Nanobody variants against a SnoaL-like domain-containing protein

The nanobody covered a mostly helical surface near the C-terminus of its target, a SnoaL-like domain-containing protein, together with a neighbouring loop. Alanines and larger hydrophobic residues lay there among lysines and small polar side chains.

Target sequence: MQQFRQAVEANDHDAMAATLAEDVVFSSPVAFKPYRGKELTAAILRAVTRVFEDLRYVKTVEDIGGRDHVLFFETRIDDVTVHGCDILHLNSDGLIDNFTVMVRPLSAAQALSKAMATEFAAEMGSMASEEKQDKQ

Starting nanobody: QVQLVESGGGLVQAGGSLRLSCAASGFTDNPNYTYWYRQAPGKEREWVAAIVKLIGYTEYADSVKGRFTISRDNAKNTVYLQMNSLKPEDTAVYYCYVLYDEQYWGQGTQVTVSA

Modelled complex:
């Protein structure tokens, strides 16, 4: 899990994407239905790095087998304080195949949902022209 | 099977109005994020408007603020784009986009605004 944390701390989007399995399932703190796939998850993470300000990891928990990691973070969206955690499961190749984010309090989740609407829209505009209309 | 179907496009004179519809089917629950994009010939697809169902939030690109309104009819699972005070620069194919478990795009509806 050191690679993901280091990539986030460096704001290195390519390094963050490199930690993801192709079939990663991403559970957003602001939508019930999980998102599927590395490309979409990487786009969400890029958008989030423009939303979160002064992010720092404050606590880490992992299971004995080293497959499940929880990284607790504190950050800010404008003047709203955000506390959250990244819950990461690693597959046998050491890549993240399940990525769940939770945030608190309610005002943080609302601020995140609002900010992501426009930042994610920017990511999708650049992706839309070639990709996915008849895929799989 | 998930489908998005846009309708309501057409030819209109500058200053006129159109209402676009995006009818969604095949979702087990209503998507939280629905977007309108548009693509003019020779340009990249650009974001126009967004609606976030769970928090009742709408947002618009600067070029359409005050002229376009996105709205939702939950009973019909349909999202609308009301376009007023249309300009020739609004001429484009308009696409509905839903972020659910994957990305879903409609086929687009042509809007042509004549001078």

Each chain was numbered sequentially, without an antibody numbering scheme. Every structure and binding effect described here was predicted by computation, not measured. Each variant was made from the parent sequence, meaning the best design up to that point, and compared with it.

Variant 1. E59P in CDR2 replaced a glutamate touching target T118, and L99M in CDR3 replaced a leucine against target Y35, L40 and F120. Predicted affinity rose, and both replacements were kept. The proline still touched T118, while the methionine added target I44 to the leucine's partners. Its longer reach may have suited this hydrophobic patch, but this variant could not separate the two effects.

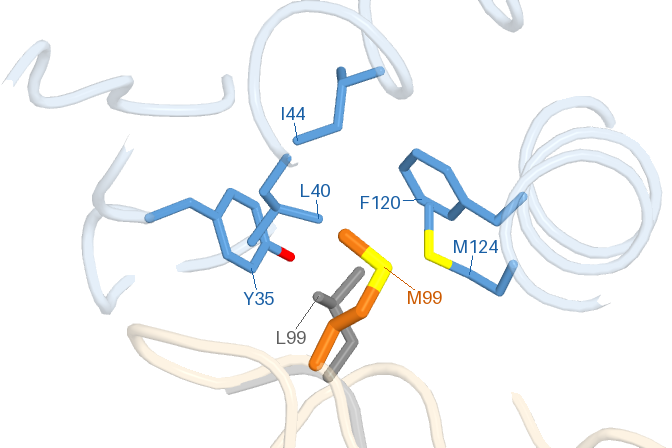
L99M among target Y35, L40, I44 and F120, with the old side chain gray, the new one orange and target residues blue. The close-ups each come from a single predicted structure, whose polar contacts are dashed; the text goes by what most predictions agree on, which may be fewer bonds.

Variant 2. M99V shortened the residue against target Y35, L40, I44 and F120, while D101E lengthened a CDR3 residue that touched target K33 and shared a backbone hydrogen bond with target R36. The pair was inferior by the score and was dropped. Glutamate preserved both contacts, and binder T28 gained a hydrogen bond to K33, but valine missed I44. Poorer filling of the patch was a possible cause, though neither replacement was tested alone.

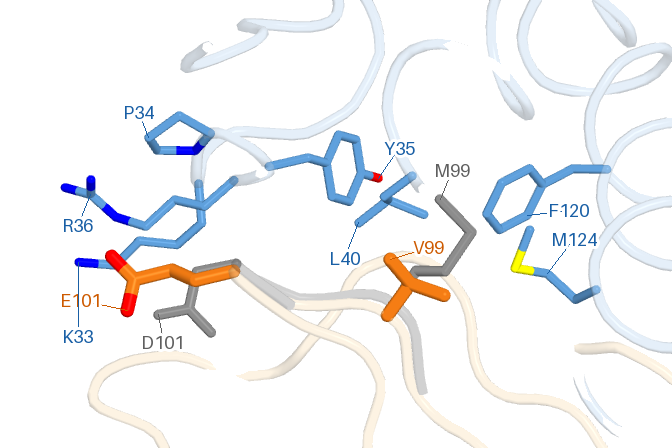
M99V and D101E with target K33, Y35, R36, L40 and F120.

Variant 3. N32D altered a CDR1 asparagine hydrogen-bonded to the backbone of target V30, and Y57T a CDR2 tyrosine lying on target K114 and A117. Predicted affinity fell, so the parent sequence stood. The aspartate instead touched target A31 and bonded to the F32 backbone, the threonine found no lasting partner, and binder Y33 left V30. Either replacement could have been responsible.

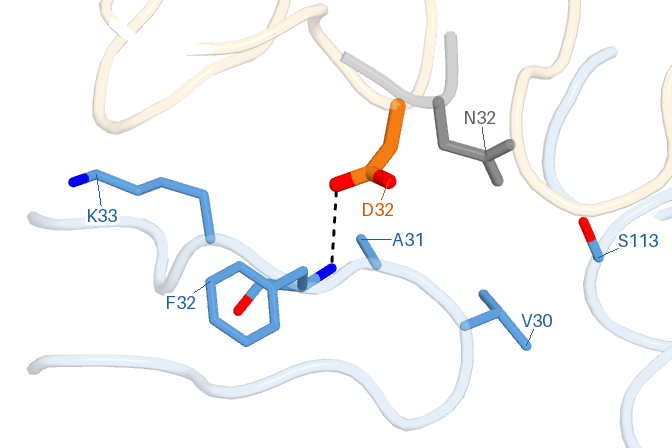
N32D beside target V30, A31 and F32.

Variant 4. Y100L exchanged a CDR3 ring resting on target K33 for an aliphatic side chain. The score was essentially unchanged, and tyrosine stayed. Leucine also lay against K33, suggesting that contact with this lysine did not require a ring or hydroxyl.

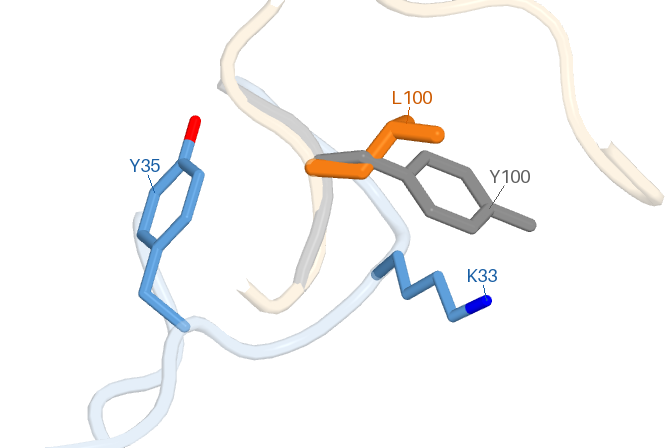
Y100L beside target K33 and Y35.

Variant 5. I55V removed one carbon from a CDR2 residue touching target Q110, S113 and K114. It was superior by the score and became the parent sequence. Valine retained Q110 and K114 but gave up S113. A smaller group may have sat more easily against the helix, although the contacts alone did not explain the gain.

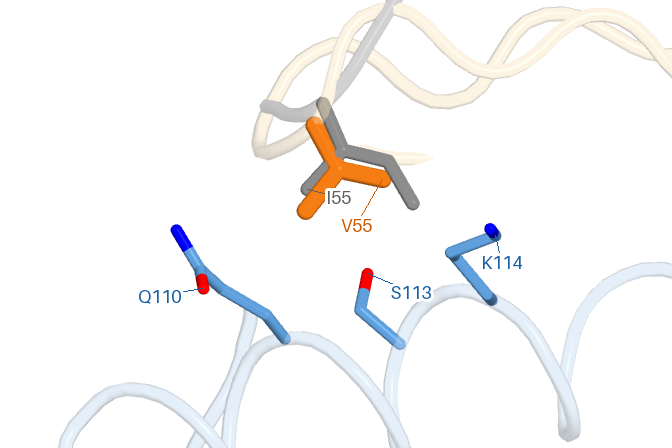
I55V against target Q110, S113 and K114.

Variant 6. Y33F removed the hydroxyl of a CDR1 tyrosine that lay against target S113, A117 and F120 and hydrogen-bonded to both the backbone and side chain of S113. The replacement was expected to hurt and was not kept. Phenylalanine touched target V30, S113, M116 and A117, but this packing apparently could not make up for the missing hydrogen bonds.

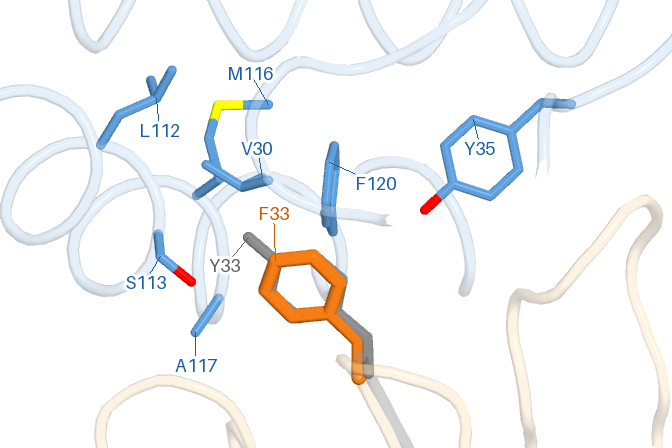
Y33F with target V30, S113, M116, A117 and F120.

Variant 7. P59E restored the starting glutamate where proline touched target T118. Predicted affinity fell, and proline was retained. Glutamate touched T118 too, so proline's advantage may have come from a stiffer backbone or the absence of charge. This reversal supported a benefit from E59P itself, while leaving the contribution of L99M open.

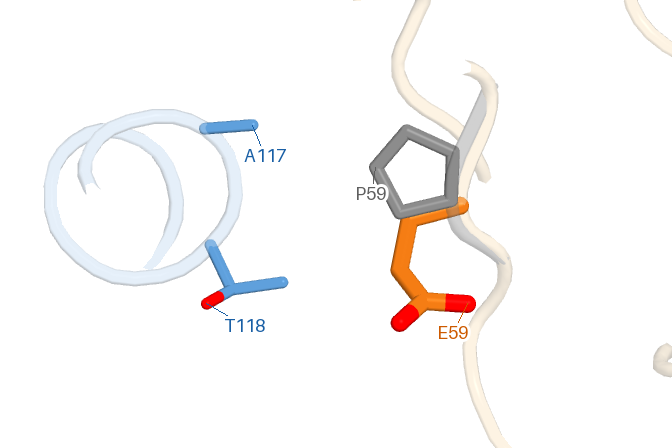
P59E beside target A117 and T118.

Variant 8. Y33R put arginine in place of the tyrosine bonded to target S113 and nestled against A117 and F120. The variant was far inferior by the score and was discarded. Arginine only grazed target Y35, M116 and A117. Binder N32 also lost its hydrogen bonds to target V30 and S113, and binder L54 left V30. A flexible, charged chain probably fitted this largely nonpolar site poorly and unsettled its neighbours.

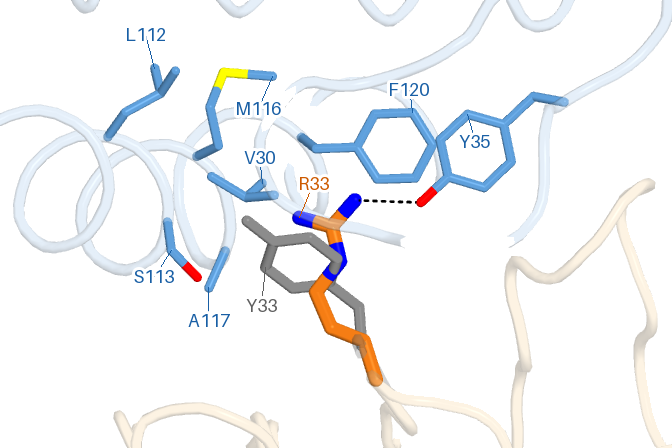
Y33R among target Y35, S113, M116, A117 and F120.

Variant 9. Y33K replaced the same tyrosine at target S113, A117 and F120, and P59R replaced the proline on target T118. Predicted affinity fell steeply, and neither was kept. The nanobody could not be placed reliably, leaving no new contacts to interpret. Other replacements at each position had already been unfavorable, so both may have contributed.

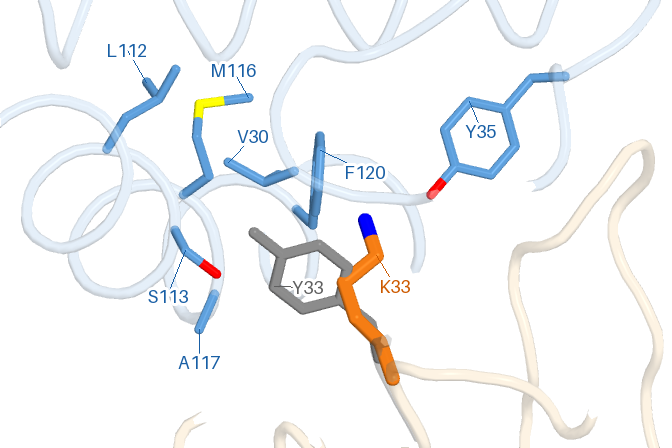
Y33K, overlaid on the parent's pose, near target S113, A117 and F120.

Variant 10. Y100T put a short, polar residue where tyrosine rested on target K33. It was expected to hurt greatly, and the parent sequence stood. Threonine merely brushed target P34 and Y35. Binder Y33 and Y57 lost packing on target S113 and A117, respectively, although binder T28 gained a hydrogen bond to K33. Since leucine had been tolerated, the position seemed to need enough nonpolar bulk to cover the lysine's hydrocarbon stem.

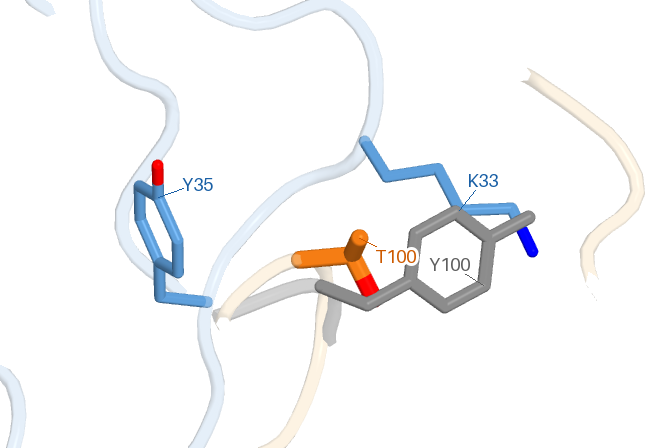
Y100T beside target K33 and Y35.

Variant 11. M99F introduced a ring where methionine touched target Y35, L40, I44, F120 and M124. Predicted affinity fell sharply, so methionine stayed. Phenylalanine reached all of these except M124, and binder Y33 lost its packing against target S113. The patch probably accommodated a flexible chain better than a broad, rigid ring.

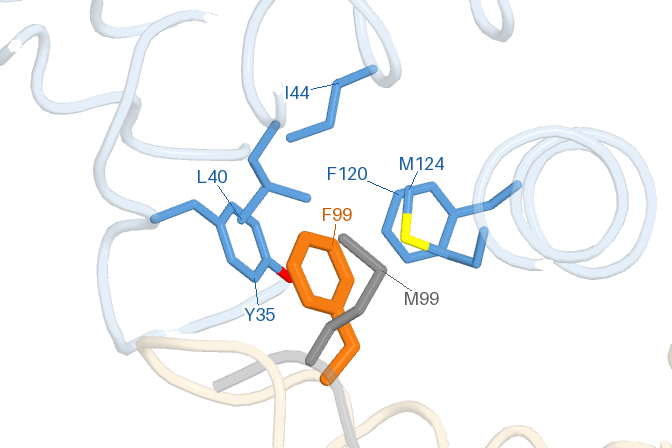
M99F among target Y35, L40, I44, F120 and M124.

Variant 12. M99R placed a positive charge at the methionine's site among target Y35, L40, I44, F120 and M124. The result was far inferior by the score and was set aside. Arginine hydrogen-bonded to target Y35 and still touched it and F120, but lost the other three. One polar bond was unlikely to repay the lost packing and the cost of a charge in hydrophobic surroundings.

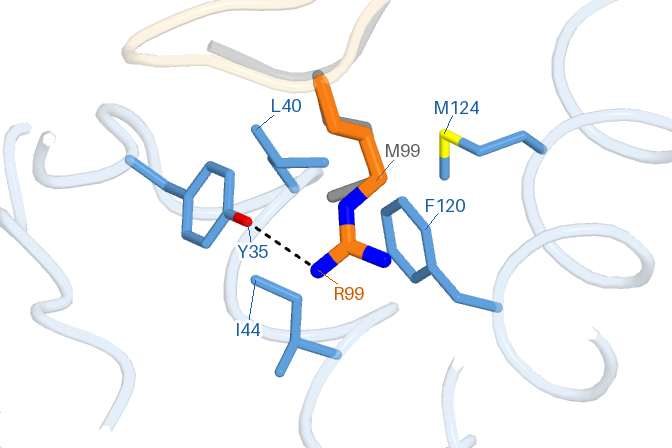
M99R among target Y35, L40, I44, F120 and M124.

Variant 13. Y97L replaced a tyrosine at the start of CDR3 that touched target M124. Predicted affinity rose, and leucine entered the parent sequence. It kept the M124 contact, and binder Y33 gained target M116, while binder M99 lost target Y35 and I44 and binder Q103 lost target L40. The smaller residue may have let the interface settle differently, but these mixed changes gave no clear explanation.

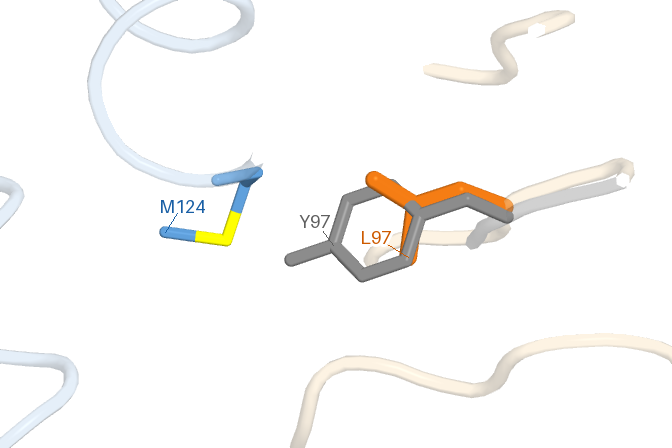
Y97L against target M124.

Variant 14. Y57F removed the hydroxyl from the CDR2 tyrosine lying on target K114 and A117. Predicted affinity held about level, and the replacement was not adopted. Phenylalanine kept both contacts, so the hydroxyl appeared dispensable here.

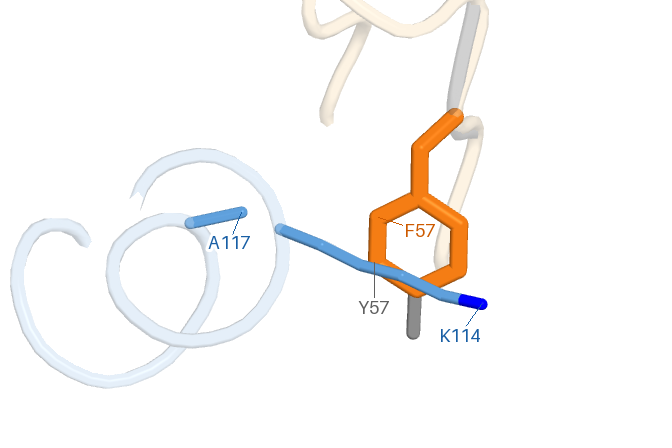
Y57F beside target K114 and A117.

Variant 15. Y57D exchanged that ring on target K114 and A117 for a short acidic side chain. It was expected neither to help nor to hurt, and tyrosine remained. Aspartate touched only K114, suggesting that the A117 contact mattered little. This tolerance cast suspicion on N32D in variant 3, without proving it responsible.

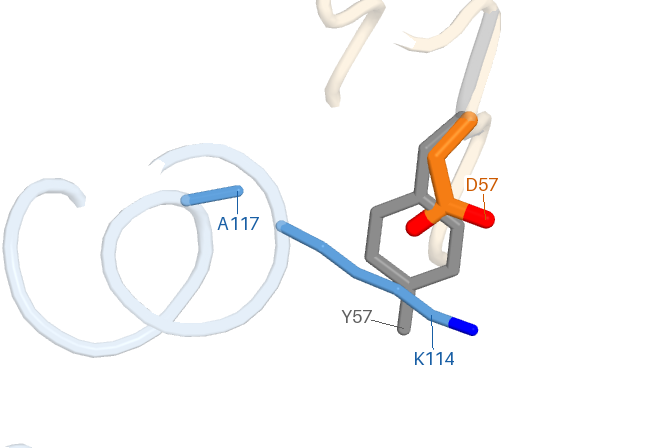
Y57D beside target K114 and A117.

Variant 16. Y33F was combined with V52P in CDR2. The tyrosine had touched target V30, S113, M116, A117 and F120 and hydrogen-bonded to S113, which the valine also touched. Predicted affinity fell heavily, and the pair was rejected. No dependable model of the complex emerged. Y33F alone had cost less in an earlier parent, so proline may have added to the damage by distorting the CDR2 backbone.

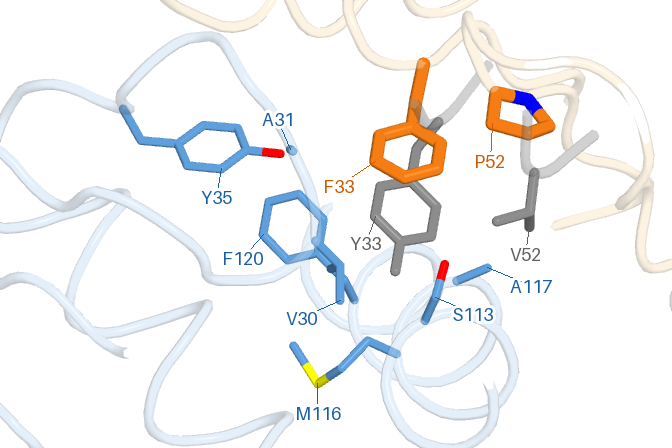
Y33F and V52P near target V30, S113, M116, A117 and F120.

Variant 17. Y57E put glutamate in place of the tyrosine on target K114 and A117. The variant was comparable by the score, and the parent sequence was retained. Glutamate lay against K114 and formed a salt bridge with it, while binder Y33 lost target M116 and binder P59 lost target T118. The bridge may have been worth little near solvent, or been offset by those losses.

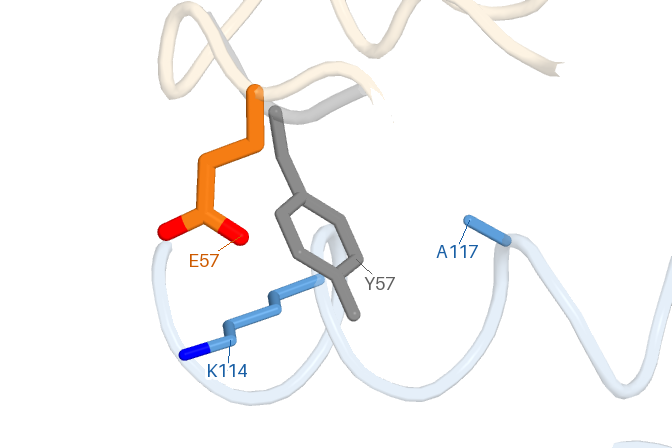
Y57E beside target K114 and A117.

The best design was variant 13, carrying I55V, E59P, Y97L and L99M. It was far superior to the starting nanobody by the score, and its interface was predicted with confidence.

Final nanobody: QVQLVESGGGLVQAGGSLRLSCAASGFTDNPNYTYWYRQAPGKEREWVAAIVKLVGYTPYADSVKGRFTISRDNAKNTVYLQMNSLKPEDTAVYYCLVMYDEQYWGQGTQVTVSA

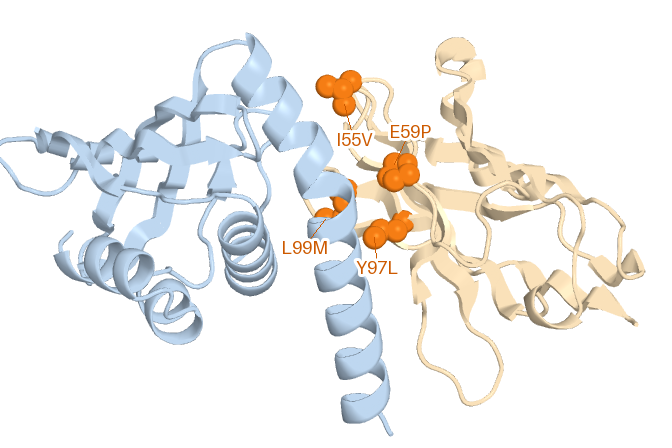
The final complex, with the target pale blue, the binder pale orange and side chains differing from the start as orange spheres.

Against this target, the predictions favored tyrosine at binder position 33, with its ring on a nonpolar surface and its hydroxyl available to target S113. They favored a flexible hydrophobic residue, methionine, at position 99 against target L40, F120 and M124, and tyrosine or leucine at 100 over target K33. Valine at 55, proline at 59 and leucine at 97 were each preferred to the starting residue, while position 57 accepted aromatic or acidic side chains. Binder N32, Y35, Y37 and D101 supplied hydrogen bonds to the target backbone, though none was tested alone. The predictions argued against removing the hydroxyl at 33, placing arginine at 33 or 99, and using phenylalanine at 99 or threonine at 100. Aspartate at 32 and proline at 52 remained suspect on the evidence of paired replacements only.